Client: The target is the Acb2/Tad1 hairpin domain-containing protein: MTKGEYRVGVTFNPSGDDQVAEIKSAAARLIDLIEGIATHSTSRVAIDDEASRERGRLKALAQTATEEAAMWAVKAATKPNRKEA

The starting antibody Fv, numbered sequentially along each chain, is: VH: DVQLQESGPSLVKPSQTLSLTCSVTGDSITNGIWSWIRKFPGNRLEYMGYVFSETFLDYNPSLKSRISITRDTSKNQYYLDLNSVTTEDTATYYCANYPGEYWGQGTLVTVSA VL: DIVLTQSPATLSVTPGNSVSLSCRASQSVSNRLHWYQQKSHESPRLLIKAASELMSGIPSRFSGSGSGTDFTLSINSVETEDFGMYFCQQRYKNPKTFGGGTKLEIK

Computed backbone of the complex, before any changes:
């Protein structure tokens, strides 16, 4: 199980709605691509350490935003009509 | 562009395992959801299941006790294994992507003694 | 299981005329209803995704409508290459199921 699959909860789709699977597979893949972004250069100077920490912060923000987008998209895809709720 | 091709035996004996390969070219199988569908004599279609990854997959409940769909990303292939076949498993087997833009040409598998 | 009932089983049409094919679900499938075409000796191909989304490369004479339990595939001005089988599929709930098909044939 990849980090992206873990964070979006790809095993939870009790009805089997394929739009939910589609959203979760896309989000899991994006989180895994973000995970692969390098945080270190080949240089080990102090400026590189600052940039490395900033890249790490940006990656975490991007992964969280992706997870949140998937949550809202799944909610939109599975929202019942008010008269049926 | 993306092409899929089924391969495997055309004749399988009852009680054996039916094993098919889908070879994908033009895209990486890590980029999609990949399915097996079969068509019985008489034009009845059955969705068998899909694989996205080893931990992200789903099967038709009627087949769950005897089906396995796996992949090998290094070969860009995914597979169908159907255990304990009977003559009722005689069908044309297709591999396809989700949502169904690309299909293999289909392979007829006959189950008979 | 969600049963999809396609009607009519066979539809005869003169090229140039328009037709509508019906797919009715035994319970709501929201908009997760897809339409496939299969011509003789060919593999299926997806025409319409999610009730109404025309797939790239499919002629604009094809359209889909409906939601919930009642769905329609429409072909405006049928061409000779359109003859063959048409299947609906629901992907809303496991098991994913297909309709029995409608055969579109020349009148």
């Amino acid at each position: 199980m990849t980090k992206g699959e873990y964070r979006v909860g790809v095993t939870f789709n009790p009805s089997g709605d394929d739009q939910v699977a589609e959203i979760k597979s896309a989000a899991a893949r994006l989180i895994d691509l973000i995970e692969g972004i390098a945080t270190h250069s080949t240089s080990r100077v102090a400026i590189d350490d600052e940039a490395s920490r900033e890249r790490g912060r940006l990656k975490a923000l991007a992964q969280t935003a992706t997870e949140e987008a998937a949550m809202w998209a799944v909610k939109a895809a599975t929202k019942p009509n008010r008269k049926e709720a | 562009d993306v092409q899929l091709q089924e391969s495997g035996p055309s004749l399988v004996k009852p009680s054996q395992t039916l094993s098919l390969t889908c070879s994908v070219t033009g895209d990486s199988i890590t980029n999609g959801i990949w399915s097996w569908i079969r068509k019985f004599p008489g034009n009845r279609l059955e969705y068998m299941g899909y694989v996205f990854s080893e931990t992200f997959l789903d099967y038709n409940p009627s087949l769950k006790s005897r089906i396995s769909i796996t992949r090998d990303t290094s070969k860009n292939q995914y597979y169908l294994d159907l255990n304990s076949v009977t003559t009722e498993d005689t069908a044309t087997y297709y591999c396809a992507n989700y949502p169904g833009e690309y299909w293999g040409q289909g392979t007829l598998v006959t189950v008979s003694a | 299981d969600i049963v999809l009932t396609q009607s009519p089983a066979t539809l005869s049409v003169t090229p140039g005329n328009s037709v509508s094919l019906s797919c009715r679900a035994s319970q709501s499938v929201s908009n997760r209803l897809h339409w496939y075409q299969q011509k003789s000796h060919e593999s299926p191909r997806l025409l319409i995704k999610a009730a109404s989304e025309l797939m790239s490369g499919i002629p604009s004479r094809f359209s889909g409508s409906g939601s919930g339990t009642d769905f329609t595939l429409s072909i405006n001005s049928v061409e000779t290459e359109d003859f063959g089988m048409y299947f609906c599929q629901q992907r809303y709930k496991n098991p994913k199921t297909f309709g029995g098909g409608t055969k579109l044939e020349i009148k």

Consultant: All structures and effects here are computed, with outcomes drawn from comparing predicted interfaces rather than from measurements.

Client: Weaker or stronger: the binder with HC Y98L?

Consultant: Much weaker, by prediction. In the starting design, our template, this CDR-H3 tyrosine rests against the target's D18 and E22. With leucine, the complex cannot be modelled reliably. A broad ring with a polar tip probably suits those acids better than a branched hydrocarbon.

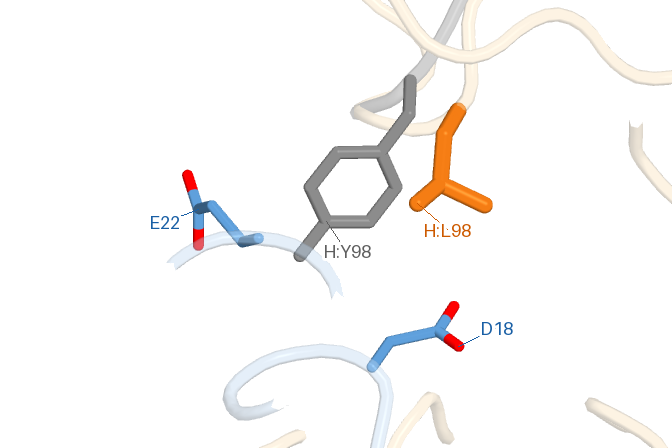
HC Y98L overlaid on the template pose, with the old side chain gray, the new one orange and target D18 and E22 blue. Here and below, any dashes link polar atoms that lie close in one sampled model; the discussion ignores those that don't recur across predictions.

Client: Say we engineer HC S53D into the binder. Gain, loss, or no real change in binding?

Consultant: A large predicted loss. The serine, in CDR-H2, hydrogen-bonds to target E5, whereas the variant has no dependable placement. Aspartate likely sacrifices that bond and sets one negative charge against another.

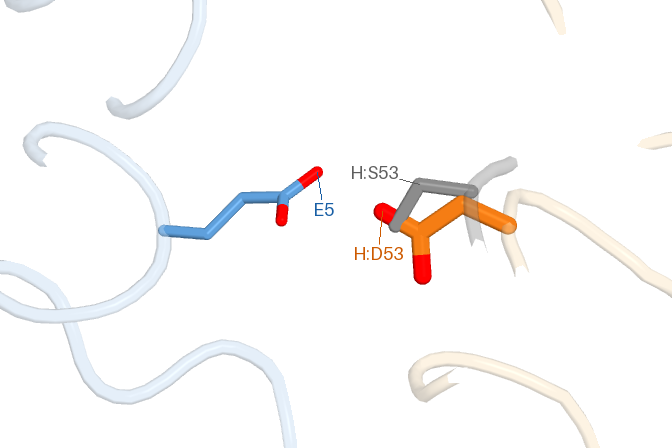
HC S53D beside target E5.

Client: Is binding lost with HC Y98Q plus LC R32Y?

Consultant: Yes, predicted binding declines sharply, and the binding mode becomes uncertain. LC R32, in CDR-L1, forms a salt bridge with target D17 and hydrogen-bonds to Q19 and the A77 backbone. Tyrosine cannot supply its charge, and HC 98 loses its ring too, so either replacement could be responsible.

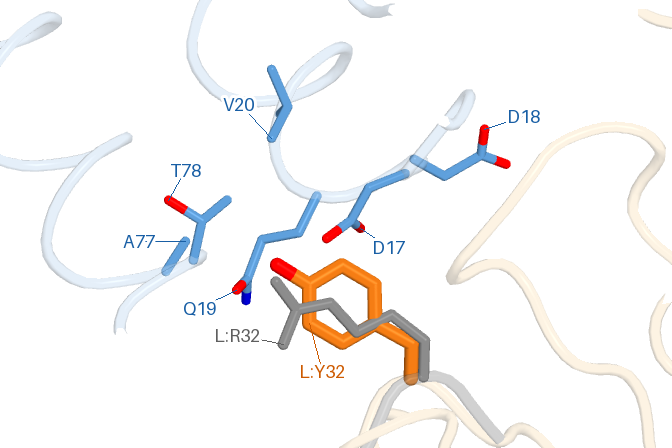
LC R32Y overlaid on the template pose, near target D17, Q19 and A77.

Client: Weaker or stronger with HC S53V?

Consultant: Far weaker in the model, with no clear fit to the target. Valine is uncharged, so repulsion cannot be the whole story at this position. Like aspartate, it lacks the hydroxyl that bonds to target E5, which suggests that bond matters.

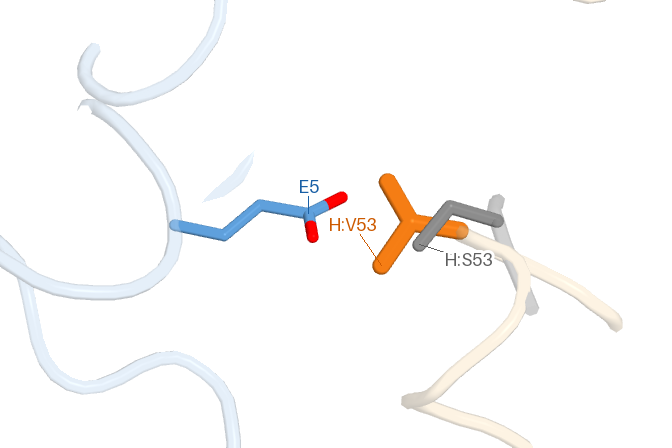
HC S53V overlaid on the template pose, beside target E5.

Client: Say we combine HC T30G, HC F56Y and LC Y92W. Gain, loss, or no real change?

Consultant: A heavy loss is predicted. In the template, HC T30 grazes target R29, HC F56 nestles against V10, A21, K24 and S25, and LC Y92 lies against D17, bonding backbone to backbone. The enlarged rings might crowd the interface, or glycine might loosen CDR-H1, but without a trustworthy model of the complex the cause stays open.

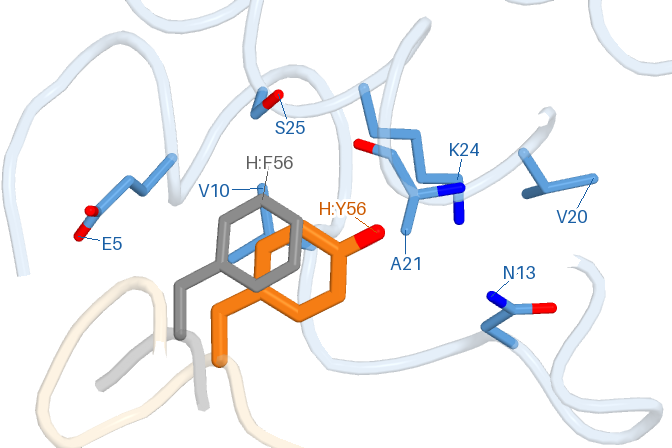
HC F56Y among target residues including V10, A21, K24 and S25.

Client: Is binding lost with HC Y98T and LC K96P?

Consultant: Yes, it is expected to decline. Threonine only skims target E22, where tyrosine covered both D18 and E22. LC K96, in CDR-L3, has a salt bridge to D18 and a hydrogen bond to the G16 backbone, while proline makes no lasting contact. LC H34 gains a hydrogen bond to D18, apparently too little to compensate. The contacts don't explain why this pair fares less badly than HC Y98L alone.

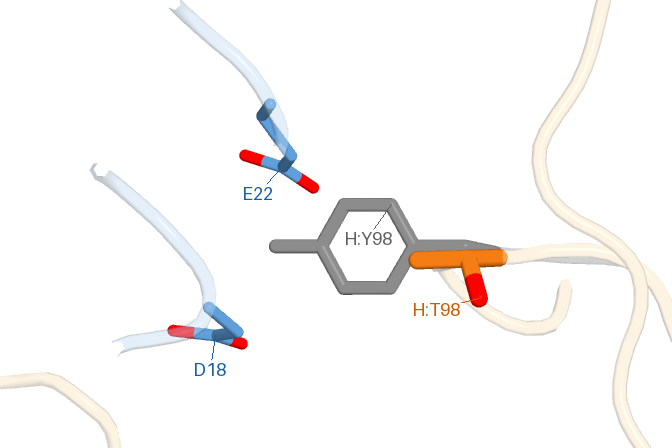
HC Y98T beside target D18 and E22.

Client: Weaker or stronger: HC S53T with HC Y98F?

Consultant: Much weaker as modelled, with no reliable arrangement of the complex. Both look conservative, but threonine adds a methyl beside the hydroxyl serving target E5, and phenylalanine removes the hydroxyl near D18 and E22. At least one of those details seems to matter, though this design cannot say which.

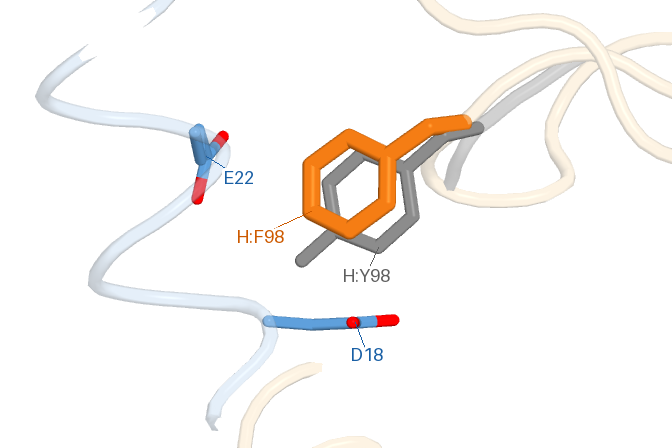
HC Y98F overlaid on the template pose, beside target D18 and E22.

Client: Say we introduce HC Y98L, LC K93D and LC K96Y. Gain, loss, or no real change?

Consultant: A large computed loss, with the binder's placement in doubt. LC K93 only brushes target S15, but LC K96 pairs with D18, and swapping out both makes CDR-L3 less positive opposite an acidic patch. Still, HC Y98L is very damaging by itself, so the LC replacements cannot be judged here.

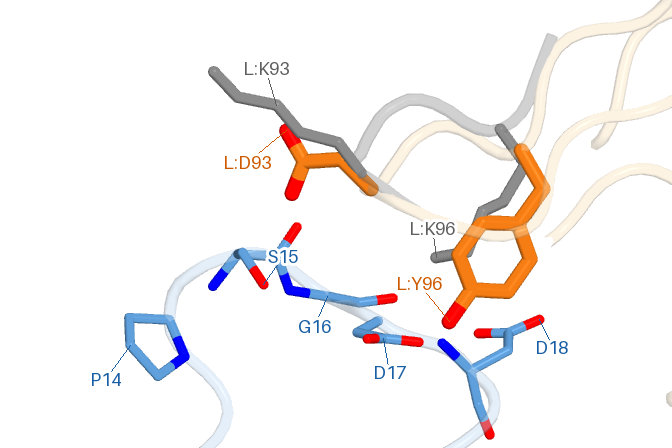
LC K96Y and LC K93D overlaid on the template pose, along target P14 to D18.

Client: Is binding lost with HC I33V and HC S53D?

Consultant: Yes, the prediction drops steeply and gives no convincing complex. Valine shortens a CDR-H1 side chain that leans on target S25. But HC S53D, facing E5, does similar harm alone, so we learn little about the valine.

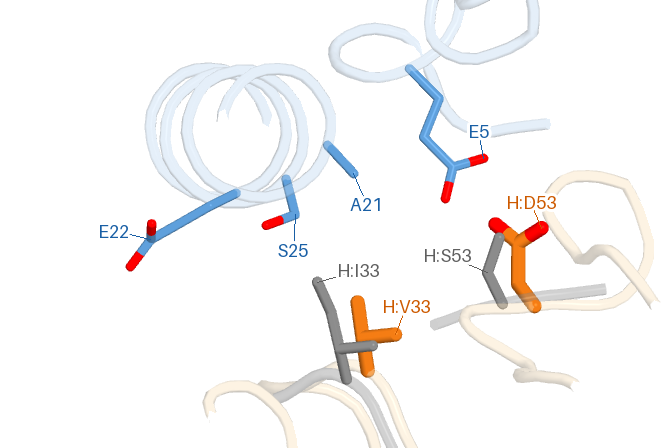
HC I33V and HC S53D overlaid on the template pose, with target E5, A21, E22 and S25.

Client: Weaker or stronger with LC R32S?

Consultant: Predicted to be far weaker, and the docking is unsettled. Serine is neutral and probably too short to reproduce arginine's links to target D17, Q19 and A77. This single replacement shows that the arginine matters in its own right in the model.

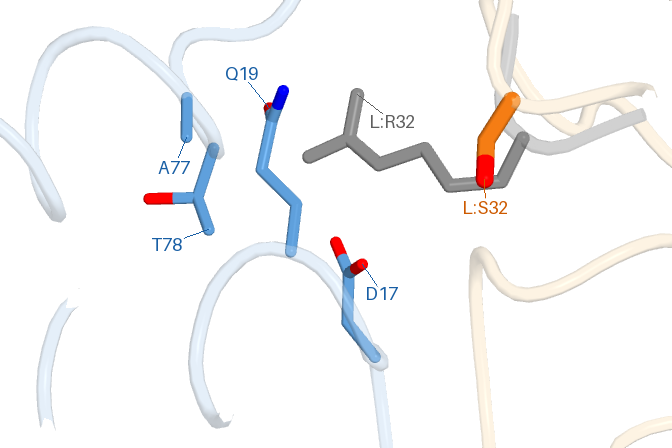
LC R32S overlaid on the template pose, near target D17, Q19 and A77.

Client: Say we engineer in HC I33L. Gain, loss, or no real change?

Consultant: A predicted gain. Isoleucine touches target S25, whereas leucine settles against A21, a helical turn away, and HC Y50 now meets A21 too. Moving the branch outward along the side chain plausibly helps cover that small nonpolar residue. This design becomes the template.

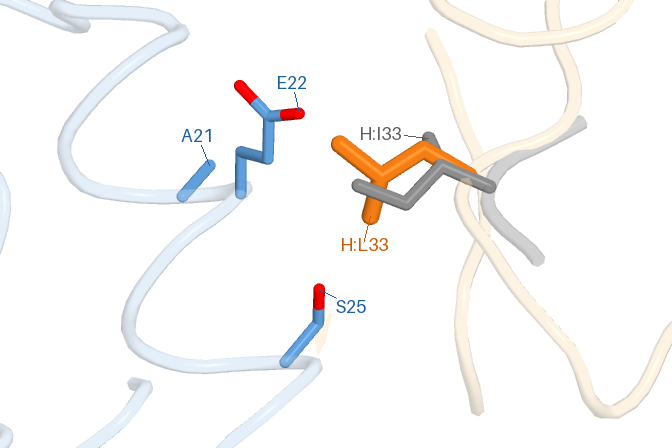
HC I33L beside target A21, E22 and S25.

Client: Is binding lost with HC F52L and HC T55D?

Consultant: Yes, modelled binding falls a long way, leaving no credible pose. In CDR-H2, F52 sits against target S25, while T55 touches M1 and hydrogen-bonds to E5. An acid near E5 again looks unfavorable, although losing the aromatic ring could contribute as well.

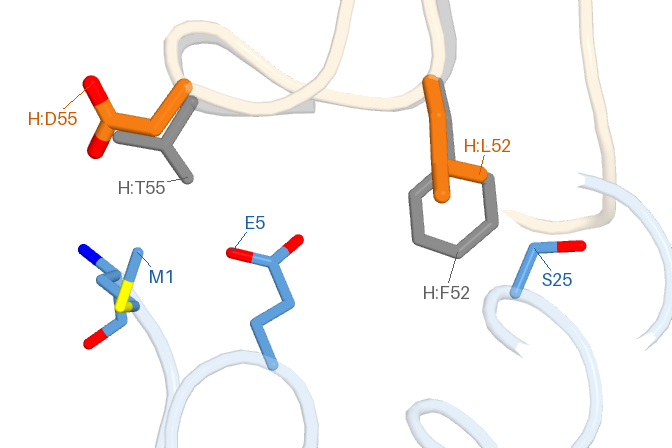
HC T55D and HC F52L overlaid on the template pose, with target M1, E5 and S25.

Client: Weaker or stronger: HC F56M with HC D58E?

Consultant: Stronger, the prediction says. Methionine keeps phenylalanine's contacts with target V10, A21 and S25, though not K24, and its flexibility may suit that surface. HC D58 only just reaches G16, while glutamate comes near D18, a like charge. HC L33 and HC Y50 also lose touch with A21. The contacts therefore don't explain the gain, and neither replacement can be credited alone. Both join the template.

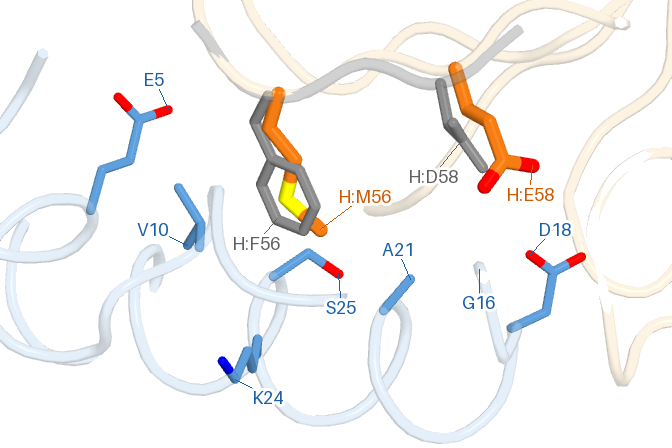
HC F56M and HC D58E with target residues including V10, D18, A21 and S25.

Client: Say we make LC K96Q. Gain, loss, or no real change?

Consultant: A large expected loss. Glutamine hydrogen-bonds to target D18 but gives up lysine's salt bridge there and its bond to the G16 backbone. Target E22 also loses a salt bridge with LC K49 and a hydrogen bond with HC Y98. The A21 contacts return and HC E58 no longer sits close to D18, yet that isn't enough. The positive charge at LC 96 appears important.

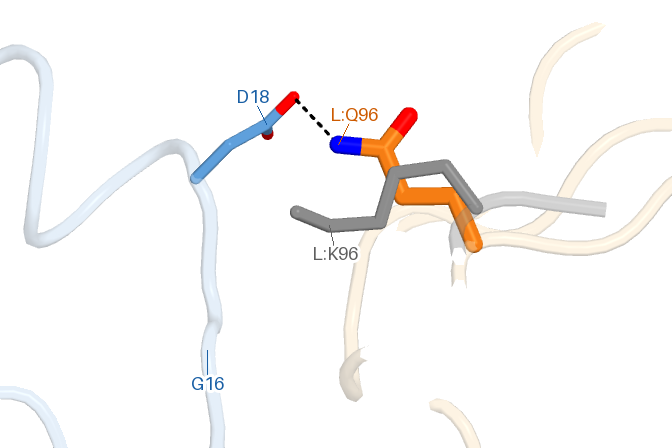
LC K96Q beside target G16 and D18.

Client: Is binding lost with HC L57I, LC Y92R and LC N94R?

Consultant: No, it's predicted to strengthen. LC R92 keeps tyrosine's backbone bond to target D17, adding a salt bridge to it and a hydrogen bond to S15. LC R94 keeps asparagine's backbone bond to S15, lies against G16 and hydrogen-bonds to the N13 and P14 backbone. Neither residue at HC 57 touches the target consistently. The arginines are the likely source, since they suit an acidic loop with accessible carbonyls, but no design separates the three. All are carried forward.

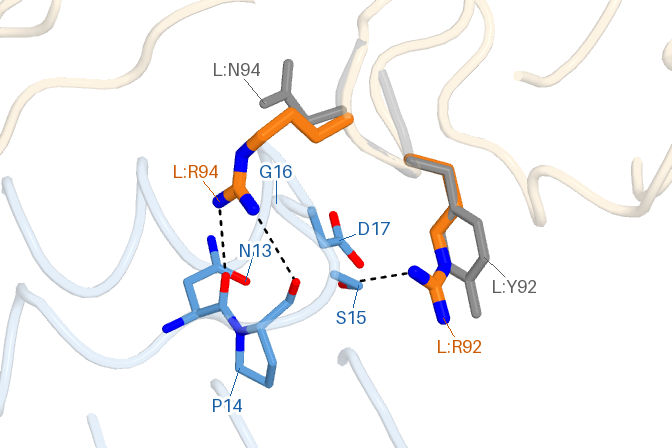
LC Y92R and LC N94R along target N13 to D17.

Client: Which design is best overall?

Consultant: That last one, carrying HC I33L, F56M, L57I and D58E with LC Y92R and N94R. Its interface is modelled confidently, and its predicted binding is far better than the starting design's.

Its sequence is: VH: DVQLQESGPSLVKPSQTLSLTCSVTGDSITNGLWSWIRKFPGNRLEYMGYVFSETMIEYNPSLKSRISITRDTSKNQYYLDLNSVTTEDTATYYCANYPGEYWGQGTLVTVSA VL: DIVLTQSPATLSVTPGNSVSLSCRASQSVSNRLHWYQQKSHESPRLLIKAASELMSGIPSRFSGSGSGTDFTLSINSVETEDFGMYFCQQRRKRPKTFGGGTKLEIK

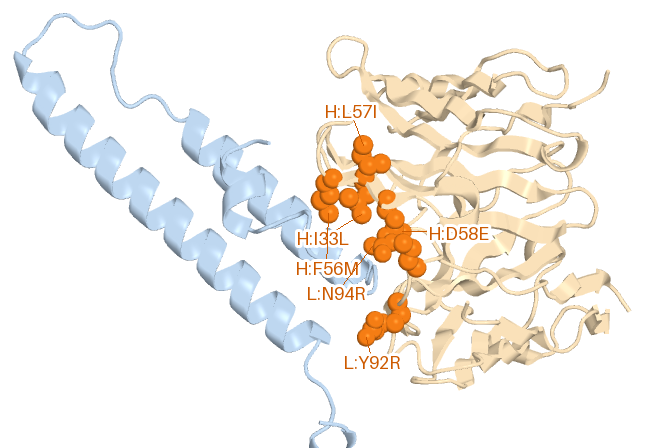
The final complex, with the target pale blue, the binder pale orange and side chains that differ from the start as orange spheres.

Client: What does this target want from a binder?

Consultant: The predictions favor positive side chains around the target's acidic D17, D18 and E22. LC R32 and K96 have the most direct support. LC R91 and the framework's LC K49 also form salt bridges, though neither is replaced here. Arginines at LC 92 and 94 appear to extend that grip along the target's N13 to D17 loop.

On the HC side, the predictions favor tyrosine at 98 against target D18 and E22, and small hydroxyl residues facing E5: serine at 53 and, less certainly, threonine at 55. Nonpolar side chains suit the surface around target V10, A21 and S25, with leucine at HC 33, phenylalanine at 52 and methionine at 56, although only the leucine is examined alone.

They argue against acids near target E5, neutral substitutes for LC R32 or K96, and giving up the HC Y98 ring or the HC S53 hydroxyl.